Substitutions in a nanobody against a bacterial rhodanese domain-containing protein

The target is a bacterial rhodanese domain-containing protein: MYMVRNITKDELKDMMDSGESFVLVNVLDPADFENEHICGSINIPASTIARDALDILNKDDTIILYCSGAKCTASGIASEKLDALGFSDVWRYEGGVEEWKNSGYCVEGLAYRGKVA

The starting nanobody, numbered sequentially along its chain, is: QVQLVESGGGLVQAGGSLRLSCAASGFGLRILGAWWYRQAPGKEREWVAAIYSPSGSTWYADSVKGRFTISRDNAKNTVYLQMNSLKPEDTAVYYCNVLARAEGGRSRYYWGQGTQVTVSA

In silico complex, binder last:
């Protein structure tokens, strides 16, 4: 059985502040990403990640996937697709954009005003 | 490994312009995204602008929209922040942040050393 590896808000914030090696990936569709996403993210939609991931990422990268929030399943779907491709260090941030924004942390995009806590 | 060198800061009068540069060097370098942040004395670090690769989309904080432009030159692996119509409130140390991978390495975020921008009234 595939076991989902999760990272908390505090753990993600610590990684960002310490300069650890990782890639933060928003797995929503491009329109949702352009509207609002966590600062420092790239976008690889869950629907196309099996096709596109090897062109963008290395299999040994530490990859953190997220989407809109706790009710969003897209990051779980994306993690399964990456696992099937042989990515070995994949994590989910289930709190997503909603939790990050509500914590006063940096979110960017067409809807956001550029606030950093 | 990747090295970032920021330049272009300095002292300027209100209404003036500066262009910040962030040159990234590394063997087989691929840049996935770049950001500018700033930090004024006694304040928390504030996001300013982002450029997302590969789409080239750009994003700005409301406080700089219409005045600042982020861009990149892929041939030079350099990210720029053109700052126009500068205000005293723009006074800060400006930091470049880059998500990149050198050949043989893992993808990671790199920070520049910071460059001072001072805008006098």
């Amino acid at each position: 059985m595939y076991m989902v590896r999760n990272i908390t808000k505090d753990e993600l914030k610590d990684m960002m502040d310490s300069g650890e090696s990782f890639v933060l990936v928003n797995v929503l569709d491009p329109a949702d990403f352009e509207n609002e996403h966590i600062c420092g993210s790239i976008n690889i939609p869950a629907s196309t990640i099996a096709r596109d991931a090897l062109d963008i990422l290395n299999k040994d990268d530490t990859i953190i996937l997220y989407c809109s929030g706790a009710k969003c399943t897209a990051s779980g779907i994306a993690s399964e697709k990456l696992d099937a491709l042989g990515f070995s260090d994949v994590w989910r941030y289930e709190g997503g954009v909603e939790e990050w924004k509500n914590s006063g942390y940096c979110v960017e995009g067409l809807a956001y005003r550029g606030k950093v806590a | 490994q990747v090295q970032l060198v920021e330049s272009g800061g300095g002292l300027v009068q209100a209404g003036g312009s500066l262009r910040l540069s962030c040159a990234a060097s590394g063997f087989g370098l691929r840049i996935l995204g770049a950001w500018w942040y700033r930090q004024a004395p006694g304040k928390e670090r504030e996001w300013v602008a982002a450029i997302y690769s590969p789409s080239g989309s750009t994003w700005y904080a409301d406080s700089v929209k219409g005045r600042f432009t982020i861009s990149r030159d892929n041939a030079k692996n350099t990210v720029y922040l053109q700052m126009n119509s500068l205000k005293p409130e723009d006074t800060a140390v400006y930091y470049c942040n880059v998500l990149a991978r050198a050949e043989g390495g893992r993808s990671r975020y790199y920070w520049g050393q910071g460059t001072q921008v001072t805008v006098s009234a």

Every structure here is computed, and every verdict on binding comes from a predicted score rather than a measurement.

The first mutant is R30T+G105R+R106G. In CDR1, R30 hydrogen-bonds to the backbone of target D55. In CDR3, G105 grazes target N58, while R106 hydrogen-bonds to target T62 and the D60 backbone and forms a salt bridge with target D89. The mutant is far inferior by the score, so the starting design remains the parent. No reliable pose emerges, possibly because both original arginines help position the binder.

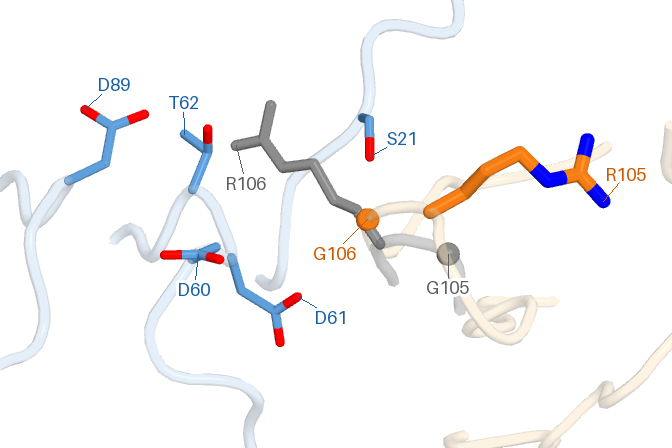
R106G and G105R near target D60, T62 and D89, with old side chains gray, new ones orange and target residues blue. Only one of the repeated predictions is pictured each time, with dashes for its possible hydrogen bonds; the text follows the consensus of the predictions, so the two can differ.

R30G+A50F+S107G changes R30, with its bond to target D55; A50 in CDR2, which only brushes target E108; and S107 in CDR3, which bonds to target D61 through both backbone and side chain. Superior by the score, this mutant becomes the parent. G30 has no lasting contact, but F50 rests against target F33 and G107 adds a backbone bond to target F22. Aromatic packing and backbone pairing may outweigh the lost bonds.

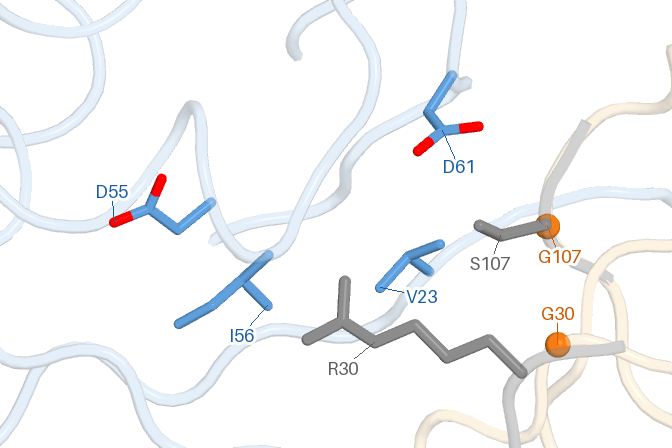
S107G and R30G with target V23, D55, I56 and D61.

In L32D+F50H+Y109G, the outgoing residues all pack against the target: L32 in CDR1 against I42 and I56, F50 against F33, and Y109 in CDR3 against F22 and G40. Y109 also bonds to the target backbone at L24 and G40. By the score, the result is far inferior to the parent. It cannot be placed with confidence, plausibly because so much nonpolar contact is removed.

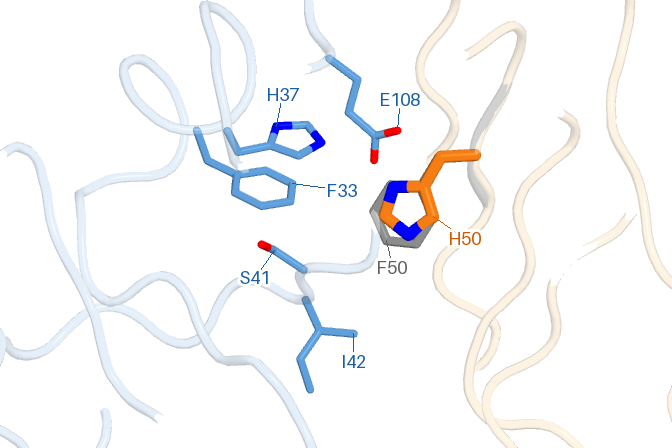
F50H laid onto the parent's pose, near target F33, H37 and I42.

Next comes Y52M+R108K. Y52 in CDR2 lies against target I42 and bonds to the N43 backbone, while R108 in CDR3 touches target S21 and bonds to the G19 backbone. The pair is superior by the score and is carried forward. M52 packs against target I42 and N43, K108 still touches target S21, and binder P54 gains contact with target I56, although binder W47 loses its bond to target E108. Flexible methionine may fit this isoleucine-rich patch better, but either substitution could be responsible.

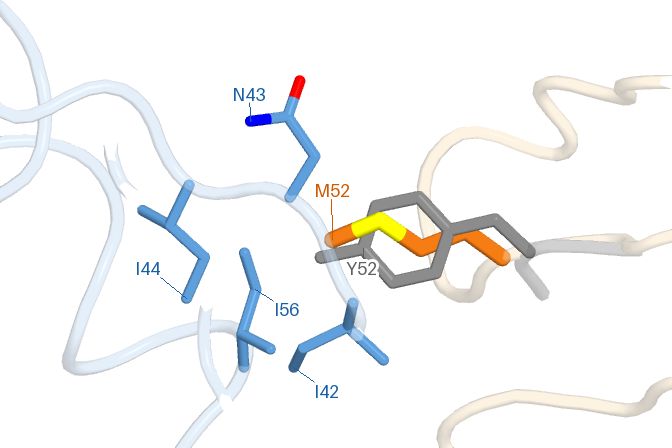
Y52M among target I42, N43, I44 and I56.

F50Y+P54F+R106S alters the ring lying against target F33 and I42, the proline against target I56, and the arginine linking target D60, T62 and D89. This mutant is far inferior by the score. Y50 keeps target F33 and bonds to the S41 backbone, and F54 still meets target I56, but S106 hardly reaches the surface. Losing the arginine's network is a likely cost, as is reduced packing around target I42.

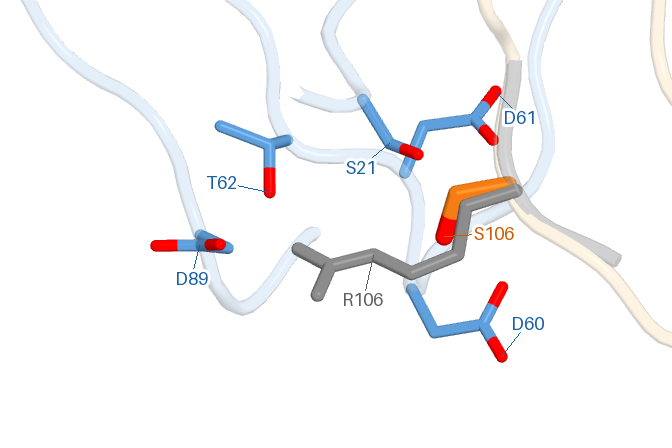
R106S beside target S21, D60, D61, T62 and D89.

W35N+Y109V replaces two aromatics that meet at target G40. W35 in CDR1 also covers target S41 and I42 and bonds to target E108, while Y109 lies against target F22. The outcome is far inferior by the score, with no dependable pose. The smaller side chains probably cannot fill the same space, and valine has no hydroxyl to offer the target backbone.

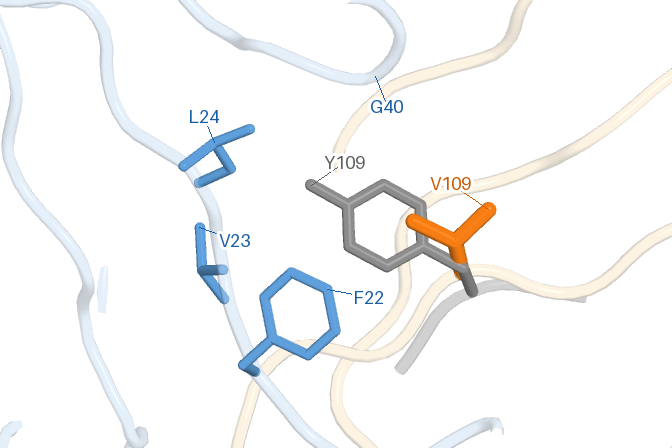
Y109V laid onto the parent's pose, with target F22, V23, L24 and G40.

L99N+R101T lies within CDR3. L99 contacts target V23, and R101 rests on target N58, bonds to the I56 backbone and pairs with the charge of target D61. The score marks this mutant as far inferior. Its placement is uncertain, but a polar amide would suit the target's valine poorly, and threonine cannot form a salt bridge.

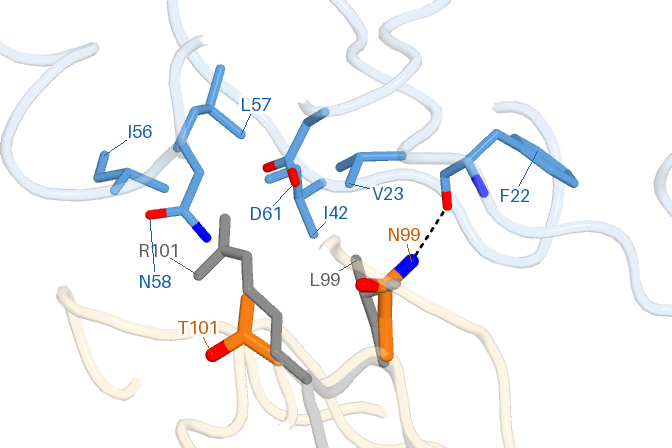
R101T and L99N near target V23, I56, N58 and D61.

W35V+L99M changes the tryptophan spanning target G40 to I42 and the leucine on target V23. It is far inferior by the score and yields no convincing pose. Both replacements are hydrophobic, which suggests that size or shape also matters at one or both positions.

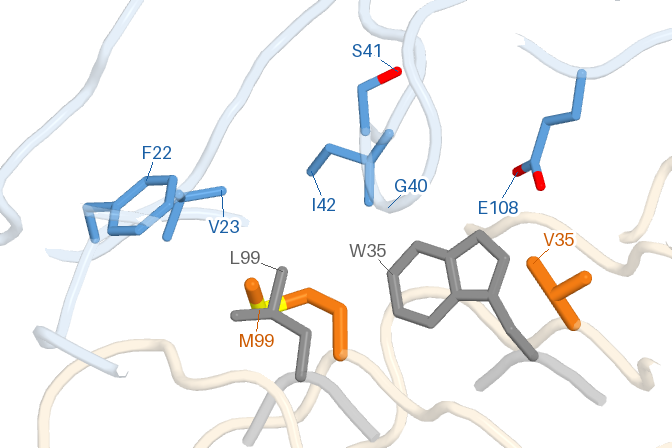
L99M and W35V with target V23, G40, S41, I42 and E108.

Before the substitutions L32P+G107Y, L32 only skims target V23, I42 and I56, and the G107 backbone bonds to target F22 and D61. The mutant is inferior by the score. P32 packs against target I56, while Y107 keeps the backbone bonds, contacts target V23 and D61, and bonds to the I56 backbone, which binder R101 releases. The added contacts do not explain the decline, though proline might strain CDR1.

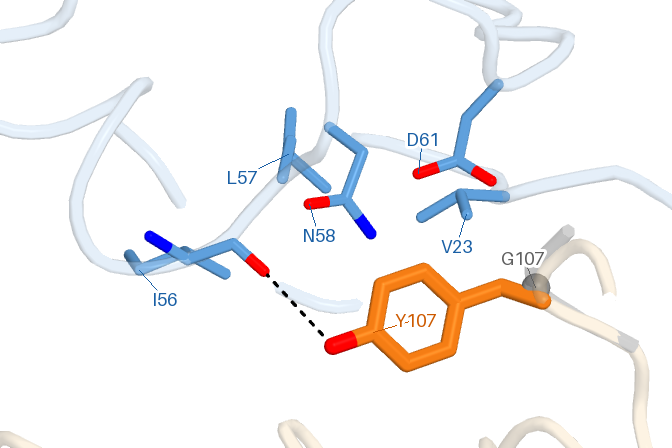
G107Y beside target V23, I56, L57, N58 and D61.

K108N+Y109I changes neighbors: K108 touches target S21, and Y109 engages target F22, L24 and G40. Compared with the parent, it is far inferior by the score. No pose is trustworthy, perhaps because isoleucine supplies neither the flat ring nor the hydroxyl of tyrosine, although the lysine substitution may contribute.

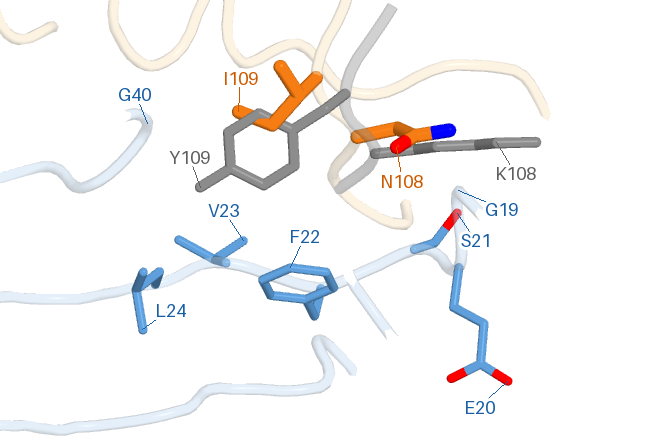
Y109I and K108N near target S21, F22, L24 and G40.

G30R+G107S restores two starting residues. G30 has no stable partner, and G107 uses its backbone to reach target F22 and D61. The mutant is superior by the score and takes over as parent. R30 bonds to the target backbone at D55 and I56, and S107 adds a side-chain bond to target D61 while keeping the backbone bonds. Binder M52 gains target I56 and binder R101 gains a salt bridge to target D60, although binder W35 and R101 each lose a hydrogen bond. The richer polar network may explain the gain.

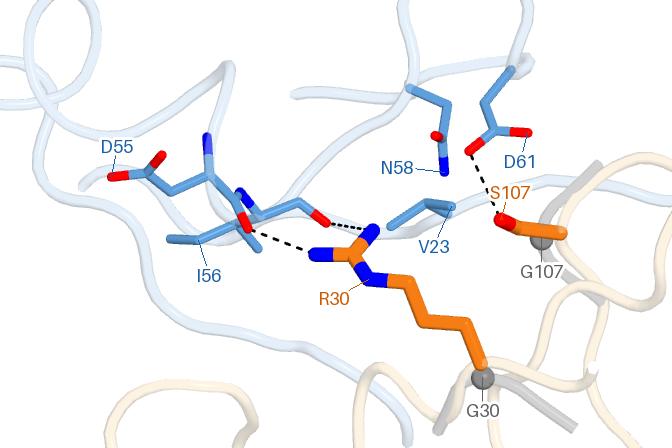
G107S and G30R with target V23, D55, I56, N58 and D61.

R30L+L99G+Y109D replaces the arginine bonded to target D55 and I56, the leucine on target V23, and the tyrosine on target F22 and G40. By the score it is far inferior, and its position on the target is unresolved. Removing packing and putting a charge beside the target's nonpolar F22 and V23 may both be costly.

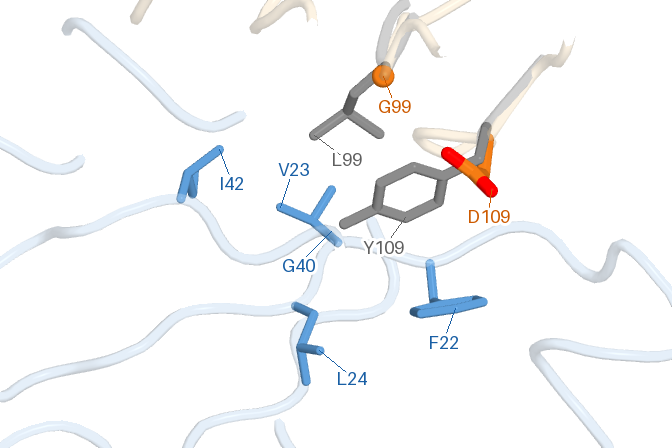
Y109D and L99G laid onto the parent's pose, near target F22, V23, L24 and G40.

In R106P+S107D, the original arginine reaches target D60, T62 and D89, and the serine bonds to target F22 and D61. This pair is far inferior by the score. No credible pose results. Aspartate may be repelled by the acidic patch, while proline removes a positive charge and restricts the loop.

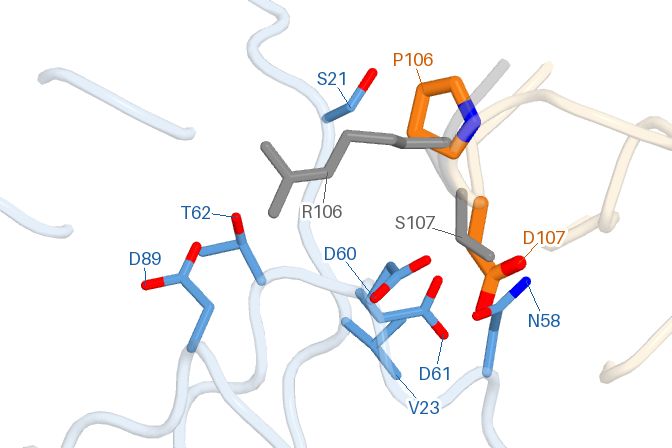
S107D and R106P beside target D60, D61, T62 and D89.

R30I+F50I+R106N affects three sites: R30 at target D55 and I56, F50 at target F33 and I42, and R106 at target D60, T62 and D89. The combination is far inferior by the score. I30 finds no steady partner, and I50 and N106 make only glancing contact, suggesting that the shorter side chains lack the necessary reach.

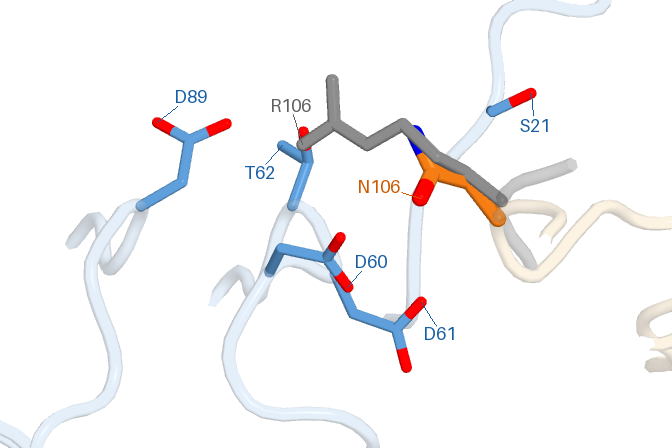
R106N with target S21, D60, D61, T62 and D89.

W35R+M52L+K108E exchanges W35 on target G40 to I42, M52 on target I42, N43 and I56, and K108 at target G19 and S21. It is about level with the parent by the score and is not carried forward. The binder adopts a different pose, with R35 forming a salt bridge to target E34, L52 against target I44, and E108 unengaged. The tie therefore says little about whether the original pose tolerates these residues.

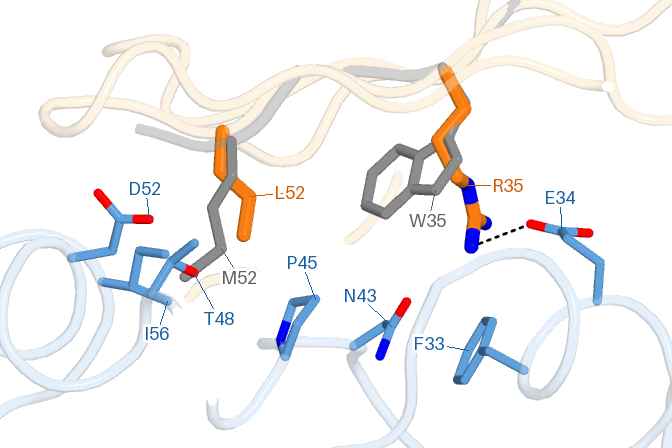
M52L and W35R with the parent laid onto the new pose, near target F33, E34, N43 and I56.

R30D+M52S changes two residues that share target I56, with R30 also bonding to target D55 and M52 covering target I42 and N43. The mutant proves far inferior by the score. Neither new residue holds a contact, and binder K65 and R101 lose salt bridges to target E34 and D60, respectively. Aspartate probably cannot replace arginine as a donor to the backbone, and serine seems too small for the nonpolar patch.

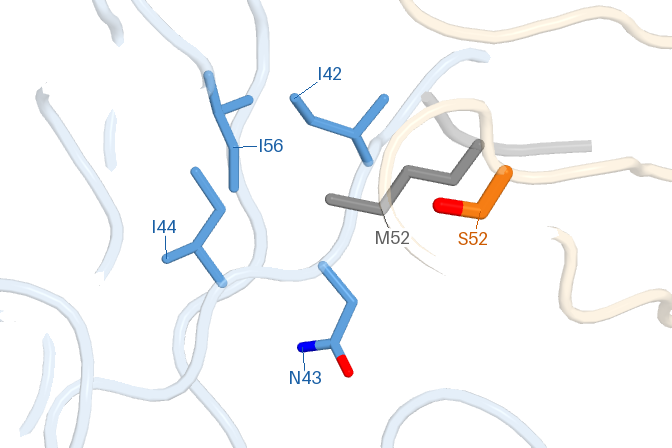
M52S among target I42, N43, I44 and I56.

With F50A+R106H, the residues replaced are the phenylalanine against target F33 and I42 and the arginine at target D60, T62 and D89. The result is far inferior by the score. A50 loses steady contact, and H106 merely rests against target D60. Lost packing and the missing salt bridge could both contribute, since histidine is shorter than arginine and usually neutral.

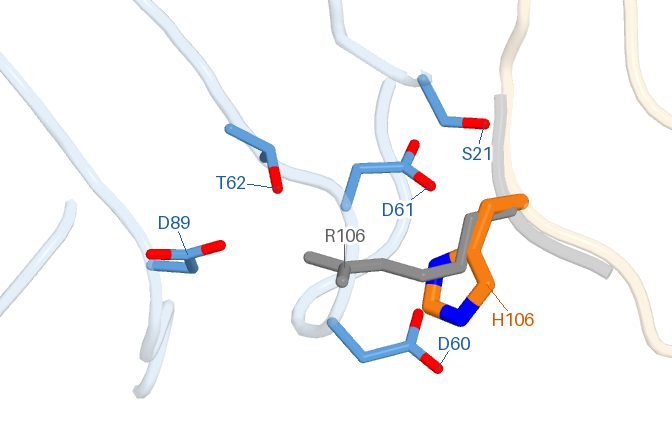
R106H near target S21, D60, D61, T62 and D89.

R30M+S107T+K108I changes hydrogen-bonding residues: R30 bonds to target D55 and I56, S107 to target F22 and D61, and K108 to target G19. The score rates it far inferior. M30 only grazes the surface. T107 keeps target D61 and touches V23 but loses the backbone bond to target F22, and I108 retains only packing against target S21. Nonpolar contact apparently does not make up for the lost bonds to the target backbone.

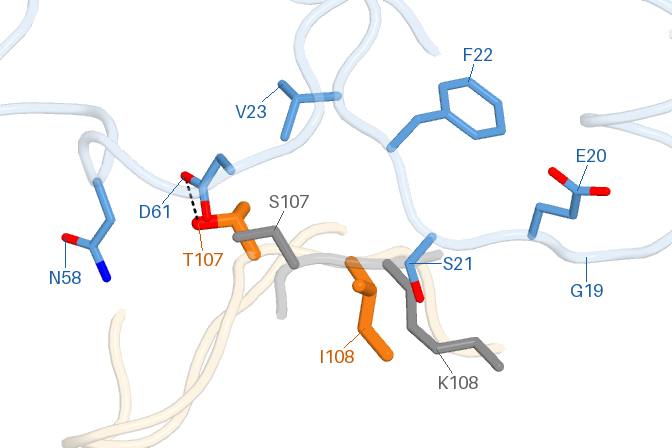
S107T and K108I with target G19, S21, F22, V23 and D61.

W35L+F50T+R106K replaces W35 on target G40 to I42, F50 on target F33 and I42, and R106 at target D60, T62 and D89. It is inferior by the score, so the parent stays. The pose shifts, placing L35 against target C39 and G40 and letting T50 and binder W47 bond to target E108. K106 scarcely makes contact, hinting that positive charge alone cannot replace arginine's broad hydrogen-bonding group, though the shift complicates that reading.

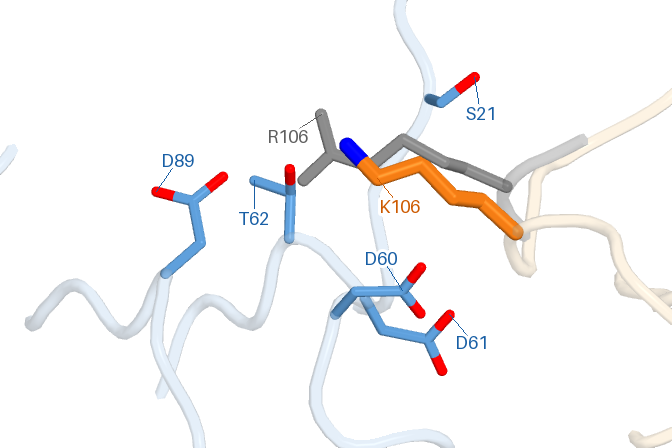
R106K beside target S21, D60, D61, T62 and D89.

The best design overall is the parent produced by G30R+G107S. It differs from the start by A50F+Y52M+R108K, is far superior to it by the score, and has a confidently predicted interface.

Its sequence is: QVQLVESGGGLVQAGGSLRLSCAASGFGLRILGAWWYRQAPGKEREWVAFIMSPSGSTWYADSVKGRFTISRDNAKNTVYLQMNSLKPEDTAVYYCNVLARAEGGRSKYYWGQGTQVTVSA

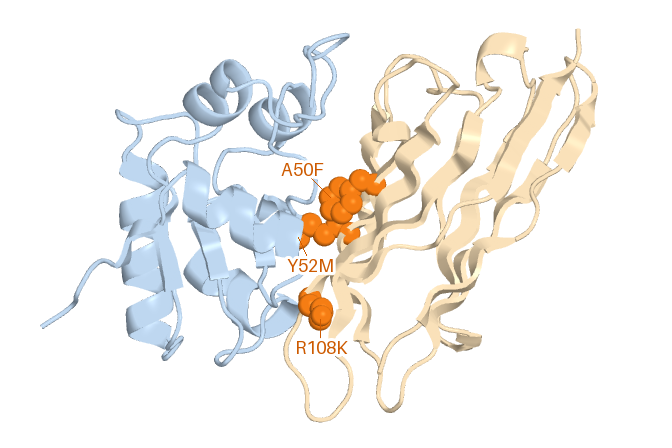
The whole final complex, with the target pale blue, the binder pale orange and side chains that differ from the start as orange spheres.

Against this target, the predictions favor a binder that covers the nonpolar surface with large, well-fitted side chains. F50 supplies a ring for target F33 and I42, M52 a flexible chain for target I42, N43 and I56, and L99 an aliphatic partner for target V23. W35 spans target G40 to I42, while Y109 combines ring packing with bonds to the target backbone at L24 and G40. The binder's framework adds contacts at positions never varied here, including Y37 and W47 at target E108 and K65 at target E34.

Around that packing, the predictions favor long, positive hydrogen-bond donors: R30 for the target backbone at D55 and I56, R101 for target D60 and D61, and R106 for target D60, T62 and D89. A small serine at binder position 107 bonds to target D61 while preserving backbone pairing with target F22, and K108 reaches target G19 and S21.

Because substitutions always come in groups here, these preferences are inferences about individual positions. Still, every mutant that replaces binder L99, R106 or Y109 is inferior by the score. For predicted binding, the changes to avoid are shrinking the interface aromatics, shortening the arginines that face the acidic patch, and placing aspartate beside the target's acidic or nonpolar residues.